Nanobody substitutions against an Ancylobacter DUF2630 protein

The target was a DUF2630 domain-containing protein from Ancylobacter, possibly just one domain of it. The site was mostly helical, with acidic side chains surrounding nonpolar ones. The binder was a 125-residue nanobody.

Target sequence: MPKDRTMTDNPNLTDLLSELEAALEDHSYALHTARRPSLTLEDRLAIVRASRETWQRLVVARRALDEAVGVVC

Starting nanobody: QVQLQESGGGLVQAGGSLRLSCAASGRTFLIAAMGWFRKAPGKEREFVAAINVPRGSIYYADSVKGRFAFSRDNAKNTVYLQMNSLKPEDTAVYYCVARSSFSGDLSTAEAYDYWGQGTQVTVSS

Co-folded model of the target and the binder:
């Protein structure tokens, strides 16, 4: 059983899931933008670099959820 | 680089309506948020409304909720601010804003990289 975990509804868990969903949507948007056929290589690389920001947010959100439910990496 | 051009400002009687437009041009694929701020004489810049582009979520300042409506035409890289039930205290220069960062508070002026020249809105009694 994960430590410090309740087995009932948890508003904190709902917030963590919402943050993870938002991070996923931002990252998906960045990748979709980077795939536009009309971009020059330079423009494409600019949005790929920006996607590191969305990736980091996703990593942080995933880790926070894992820690809240007792999953240790 | 992104350029923003506002239009639609003017003089209107209290209780009236105006619709502001802001067209973005340049490297618009970089825009992660767009919105509106306003500056009244003797006051600091105030957040009005903004959209998070990836999620399409729209946020309003409390002072304009229910009276102002933000919308976006994705095909034209244009955002609009429909301002209804206007009050003298809405008198200000309205600025269109945009940013390329995906994170940060949408209501913070310092979070925005690109600013338009502004359009004057004057609401008389």
């Amino acid at each position: 059983m994960p430590k410090d975990r309740t087995m009932t509804d948890n508003p904190n868990l709902t917030d963590l899931l919402s943050e993870l969903e938002a991070a996923l949507e931002d990252h998906s948007y960045a990748l979709h933008t980077a795939r536009r056929p009309s971009l020059t290589l330079e423009d494409r690389l600019a949005i790929v670099r920006a996607s590191r920001e969305t990736w980091q947010r996703l990593v942080v959100a995933r880790r926070a959820l894992d820690e809240a439910v007792g999953v240790v990496c | 680089q992104v350029q923003l051009q506002e239009s639609g400002g003017g003089l209107v009687q209290a209780g009236g309506s105006l619709r502001l437009s802001c067209a973005a041009s340049g490297r618009t694929f970089l825009i992660a948020a767009m919105g509106w701020f306003r500056k009244a004489p003797g006051k600091e810049r105030e957040f009005v409304a903004a959209i998070n582009v990836p999620r399409g979520s729209i946020y309003y300042a409390d002072s304009v909720k229910g009276r102002f409506a933000f919308s976006r035409d994705n095909a034209k890289n244009t955002v609009y601010l429909q301002m209804n039930s206007l009050k003298p205290e809405d008198t200000a220069v309205y600025y269109c804003v945009a940013r390329s960062s995906f994170s940060g508070d949408l209501s913070t002026a310092e979070a925005y990289d690109y600013w338009g020249q502004g359009t004057q809105v004057t609401v008389s009694s």

Nothing here was made or tested, so all structures and binding effects are predictions. Numbering runs sequentially along each chain, not by an antibody scheme. Every substitution was in the binder and was made on the running best.

Trial 1. A111N changed a CDR3 alanine that had no lasting contact with the target. Predicted binding was essentially unchanged, and the starting design remained the running best. Asn111 made no stable contact either, so the position probably lay too far away to matter.

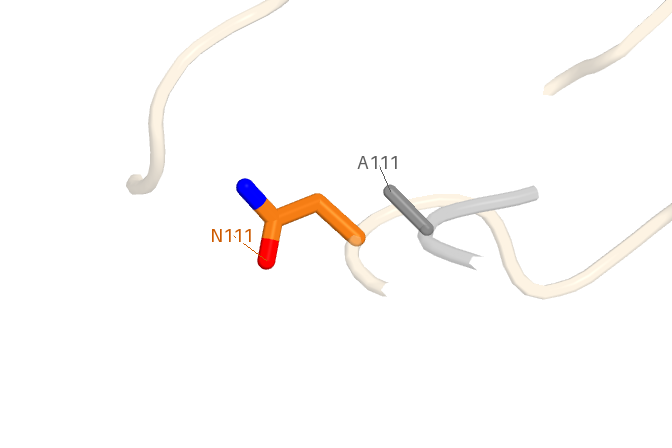
A111N, with no target residue close enough to draw; close-ups show the old side chain in gray, the new in orange and target residues in blue. In every panel, a dashed line is a polar contact in that particular model; some don't hold up in repeat predictions, and the text doesn't count them.

Trial 2. L30F, R55K and F102W came together. Leu30 in CDR1 had no stable contact. Arg55 in CDR2 formed a salt bridge with target Asp26 and lay against Ala22 and Glu25, near the like-charged Arg57. Phe102 in CDR3 rested on target Asp26, Tyr29, Ala30 and Thr54, its backbone hydrogen-bonded to Glu53. The set was predicted to impair binding and was dropped. No reliable pose emerged, and no single substitution could be blamed.

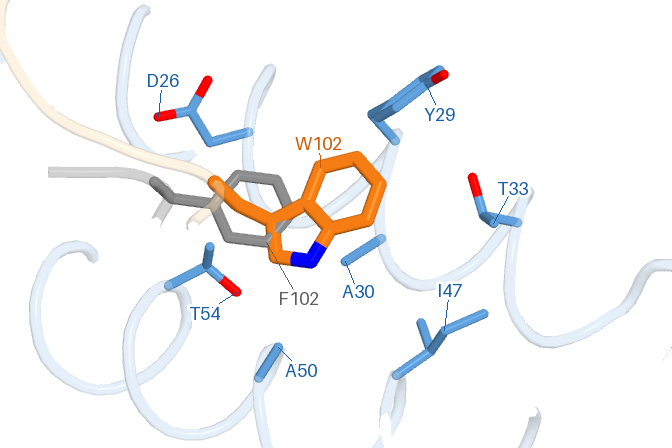
F102W among target residues including Asp26, Tyr29, Ala30 and Thr54.

Trial 3. S100L replaced a CDR3 serine that did not consistently reach the target. Predicted binding stayed about level, so it was not kept. Leu100 found no partner either, and new packing between binder Leu30 and target Ile47 brought no evident gain.

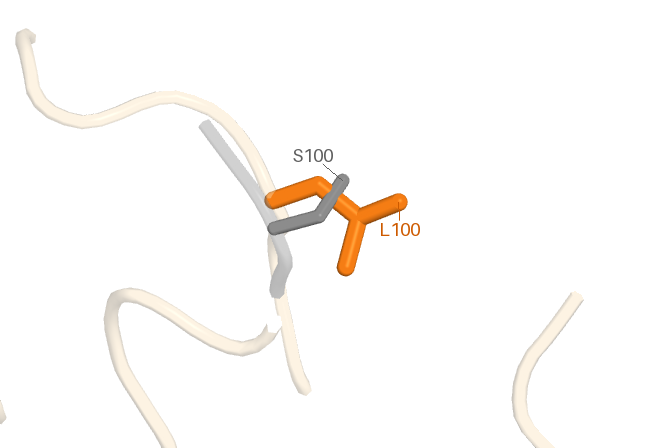
S100L, with no target residue near enough to show.

Trial 4. F102Q alone exchanged the ring lying against target Asp26, Tyr29, Ala30 and Thr54 for an amide. It was expected to reduce affinity and was discarded. The complex could not be modelled with confidence, perhaps because flexible, polar glutamine could not replace the ring's broad nonpolar surface.

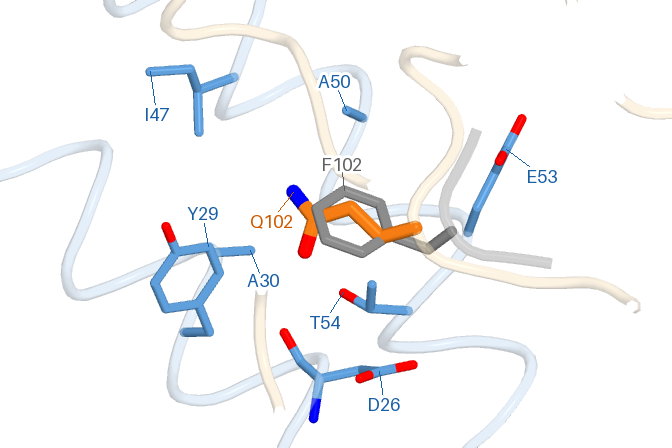
F102Q near target Asp26, Tyr29, Glu53 and Thr54.

Trial 5. R27T replaced the CDR1 arginine that formed a salt bridge with target Asp43. Predicted binding was reduced, and Arg27 stayed. No dependable pose was found. Threonine is short and neutral, so it presumably lacked both the reach and the charge for that acid.

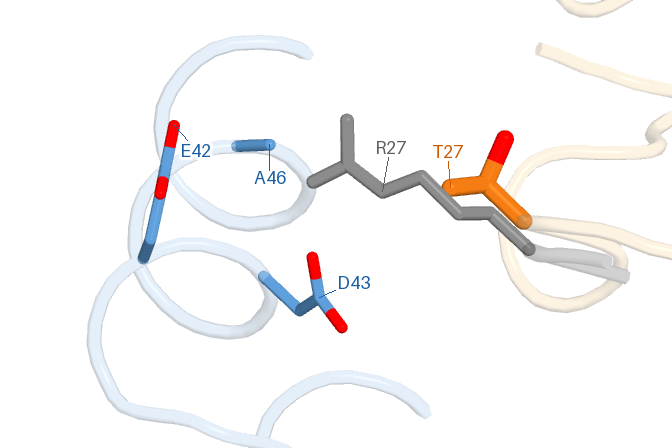
R27T beside target Glu42, Asp43 and Ala46.

Trial 6. R27N, I31M and F102Y altered the arginine paired with target Asp43, a CDR1 isoleucine that grazed target Tyr29, and the central CDR3 ring. The combination was predicted to impair binding and was set aside. Its placement was uncertain. Losing Arg27's charge could have sufficed, as in trial 5, so Met31 and Tyr102 could not be judged individually.

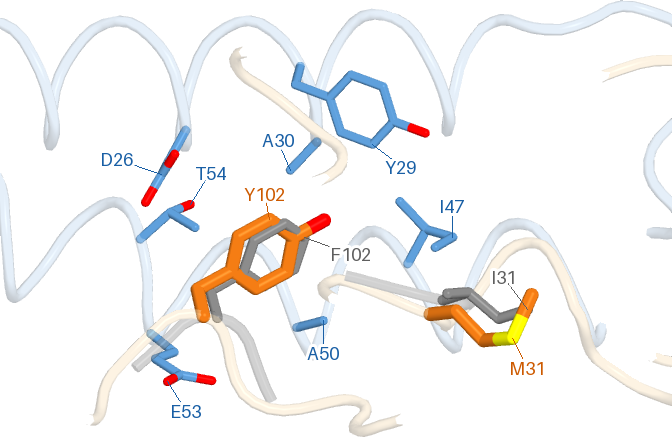
F102Y and I31M with target residues including Asp26, Tyr29, Ile47 and Thr54.

Trial 7. A33Y, S57T and S103A touched all three CDRs. Ala33 and Ser57 had no stable contacts, while Ser103 hydrogen-bonded to target Glu53 through both side chain and backbone. The trio was expected to enhance affinity greatly and became the running best. Tyr33 brushed target Asp26 and Arg57, Thr57 stayed clear, and Ala103 sat against Glu53 without the hydrogen bonds. Binder Arg27 gained a salt bridge to target Glu42, binder Phe29 reached target Arg36, and binder Asn52 hydrogen-bonded to target Asp26. Binder Val53 and Phe102 left target Tyr29. Better seating across the interface may explain the gain, but no substitution could be credited alone.

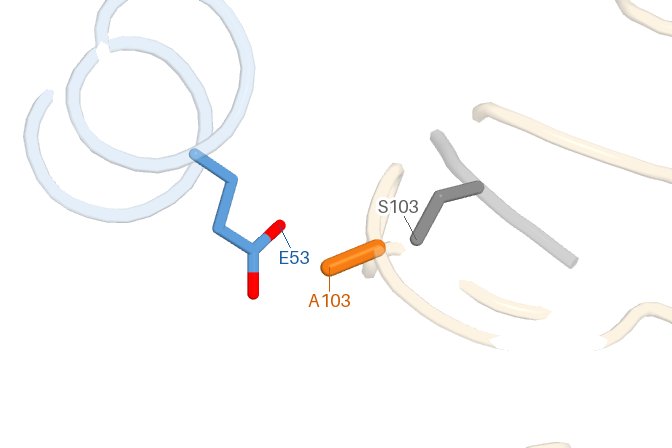
S103A next to target Glu53.

Trial 8. F29Y, I31K and F102N replaced three nonpolar residues. Phe29 in CDR1 lay against target Arg36, Leu39 and Asp43, Ile31 skimmed target Tyr29, and Phe102 now contacted target Asp26, Ala50 and Thr54. Predicted binding was sharply reduced, and none was kept. No convincing pose formed, possibly because polar groups entered spots suited to nonpolar packing.

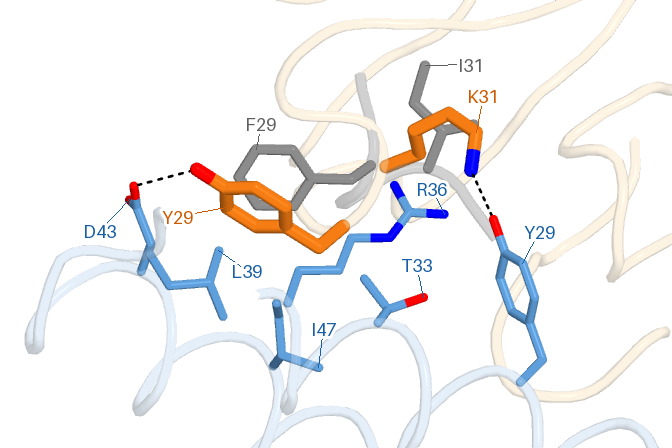
F29Y and I31K near target Tyr29, Arg36, Leu39 and Asp43.

Trial 9. S101G removed a CDR3 side chain at a position hydrogen-bonded to target Glu53. This was predicted to impair binding severely, so serine stayed. Gly101 kept only a faint contact with Glu53. The lost bond was the likely cause, and glycine may also have loosened the loop next to binder Phe102.

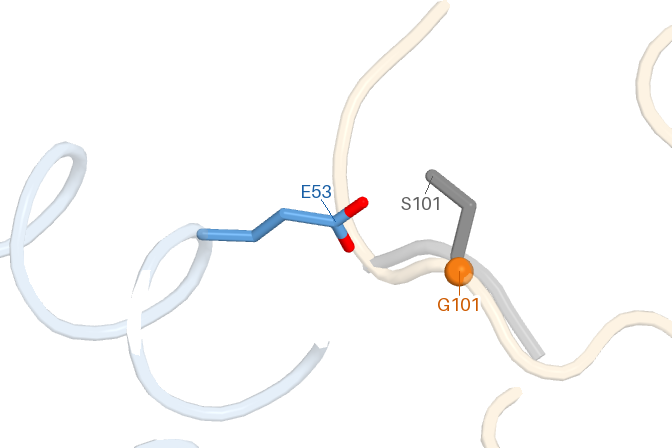
S101G beside target Glu53.

Trial 10. P54N replaced the CDR2 proline resting against target Tyr29. Affinity was expected to fall steeply, and it was rejected. Asn54 kept that contact and added a hydrogen bond to the backbone of target Glu25. Binder Val53 and Phe102 returned to Tyr29, but binder Arg27 lost target Glu42. Proline's rigidity may have been worth more than the added contacts.

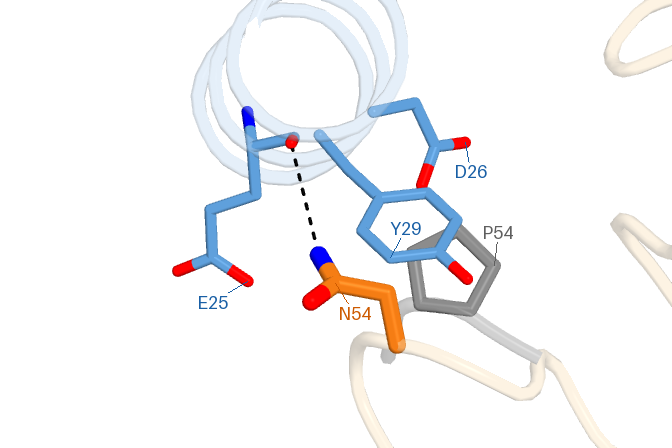
P54N with target Glu25, Asp26 and Tyr29.

Trial 11. R27Q, R55L and S100N replaced the arginine bridging target Glu42 and Asp43, the arginine bridging target Asp26, and a serine now just brushing target Ala50 and Glu53. Predicted binding was greatly reduced, and the running best stood. There was no trustworthy pose. Removing two positive charges facing an acidic surface was a plausible cause, though their shares were not separable.

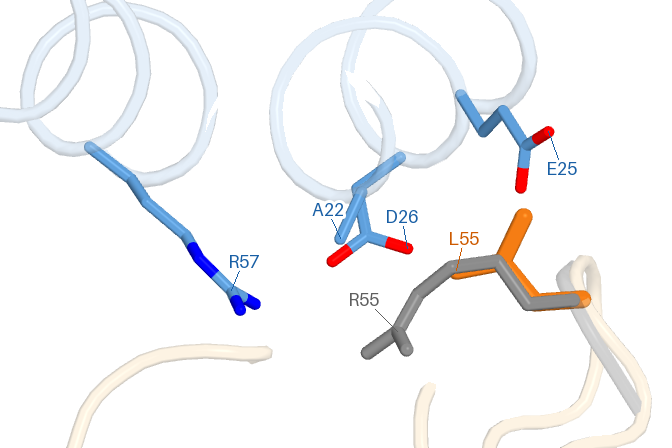
R55L, laid onto the earlier design's pose, near target Ala22, Glu25, Asp26 and Arg57.

Trial 12. Y33R exchanged the CDR1 tyrosine that lightly touched target Asp26 and Arg57. It was expected to reduce affinity substantially, so tyrosine was retained. Arg33 formed a salt bridge with Asp26 but sat near the positive Arg57. Binder Arg55 gained a bridge to target Glu25, and binder Val53 and Phe102 met target Tyr29 again. However, trial 7's gains at binder Arg27, Phe29 and Asn52 vanished. Repulsion and loss of the ring may have undone that seating.

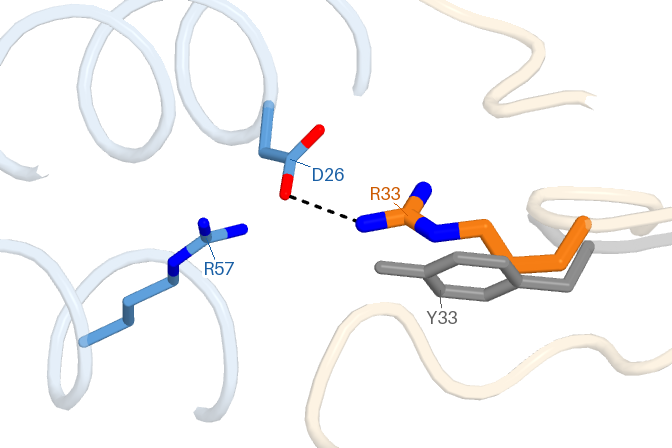
Y33R near target Asp26 and Arg57.

Trial 13. F102N, this time alone, replaced the ring against target Asp26, Ala50 and Thr54. Predicted binding was much reduced, and Phe102 stayed. Asn102 hydrogen-bonded to target Asp26, made backbone bonds to Glu53 and Arg57, and still touched Thr54. But the pose shifted, and binder Phe29, Asn52 and Ala103 lost target Arg36, Asp26 and Glu53, respectively. As with glutamine, an amide apparently could not replace nonpolar bulk.

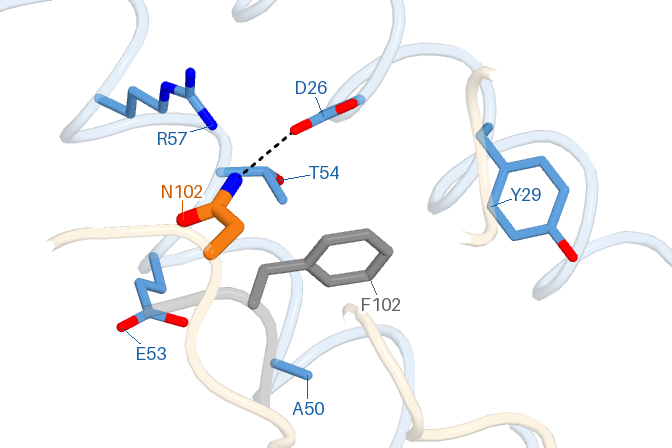
F102N among target Asp26, Ala50, Glu53, Thr54 and Arg57.

Trial 14. F29Q, I31V and S100K changed the ring against target Arg36, Leu39 and Asp43, plus the residues skimming target Tyr29 and target Ala50 and Glu53. Together they were predicted to impair binding heavily and were dropped. The pose was unresolved. Losing the ring was a reasonable suspect, though it was not isolated.

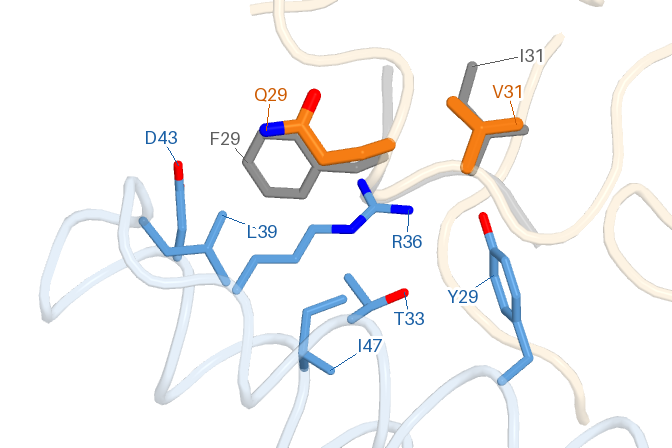
F29Q and I31V near target Tyr29, Arg36, Leu39 and Asp43.

Trial 15. F29N, R55K and A103K replaced that same ring, the arginine paired with target Asp26, and the alanine against target Glu53. A large loss of affinity was expected, and the set was not adopted. No credible pose appeared, although the lysines offered positive charge to an acidic site. Every replacement of binder Phe29 had added polarity and fared poorly, but always alongside other substitutions.

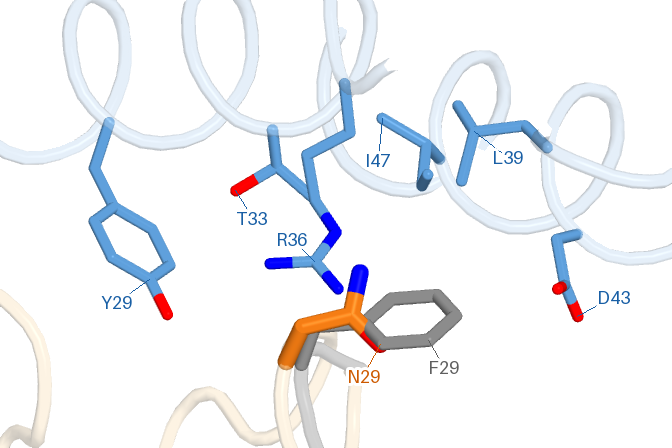
F29N, laid onto the earlier design's pose, near target Arg36, Leu39 and Asp43.

Trial 16. I31F put an aromatic ring in place of the isoleucine that grazed target Tyr29. It was predicted to improve binding and became the running best. Phe31 also touched Tyr29 only marginally, so the contacts did not explain the gain.

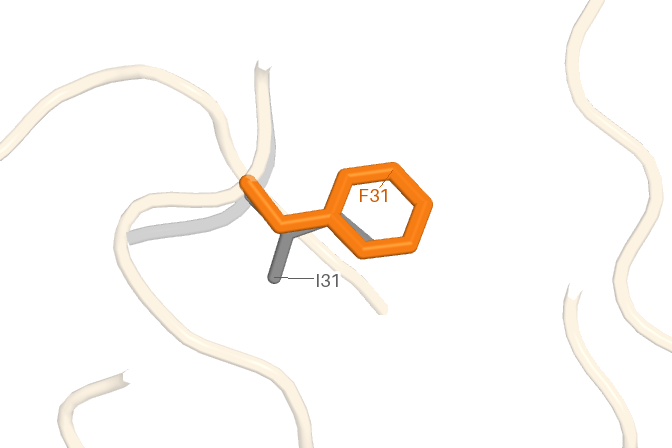
I31F, with no target residue close enough to draw.

Trial 17. L106E replaced a CDR3 leucine in slight contact with target Pro2. Predicted binding was strongly reduced, and leucine stayed. No reliable pose remained. So slight a contact hardly explained this; the added negative charge may have opposed the acidic target or disturbed the loop.

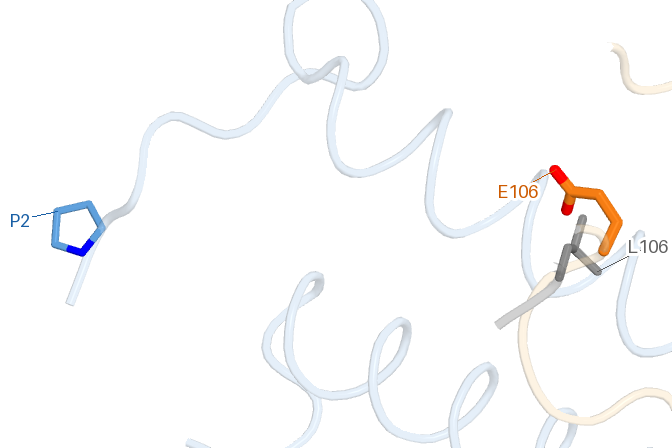
L106E near target Pro2.

The overall best came from trial 16. It carried I31F, A33Y, S57T and S103A, and its predicted binding was far better than the start's.

Final nanobody: QVQLQESGGGLVQAGGSLRLSCAASGRTFLFAYMGWFRKAPGKEREFVAAINVPRGTIYYADSVKGRFAFSRDNAKNTVYLQMNSLKPEDTAVYYCVARSSFAGDLSTAEAYDYWGQGTQVTVSS

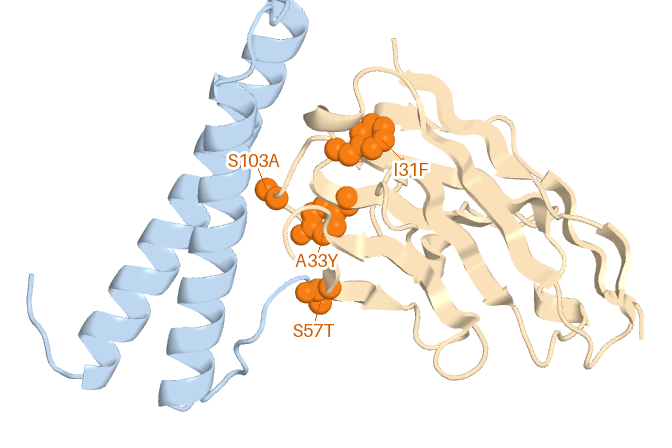
The final complex, with the target pale blue, the binder pale orange and side chains differing from the start as orange spheres.

The final interface was confidently modelled and included the target's N-terminal tail. Binder Tyr33, Asn52, Arg55 and Tyr59 gathered around target Asp4, and framework Phe47 lay against target Pro2.

The predictions favored long, positive side chains facing the target's acids: Arg27 for Glu42 and Asp43, and Arg55 for Asp4 and Asp26, though Arg55 was never changed alone. They favored nonpolar rings at binder Phe102, against target Asp26, Ala50 and Thr54, and, less certainly, at binder Phe29, against target Thr33, Arg36, Leu39 and Asp43. Binder Ser101 supplied a hydrogen bond to target Glu53, Pro54 suited the spot beside target Tyr29, and aromatics did well at binder positions 31 and 33.

They disfavored amides at binder positions 54 and 102, neutral residues at 27, glycine at 101, glutamate at 106, and arginine at 33 beside target Arg57. New hydrogen bonds or salt bridges did not pay off when the rest of the fit suffered.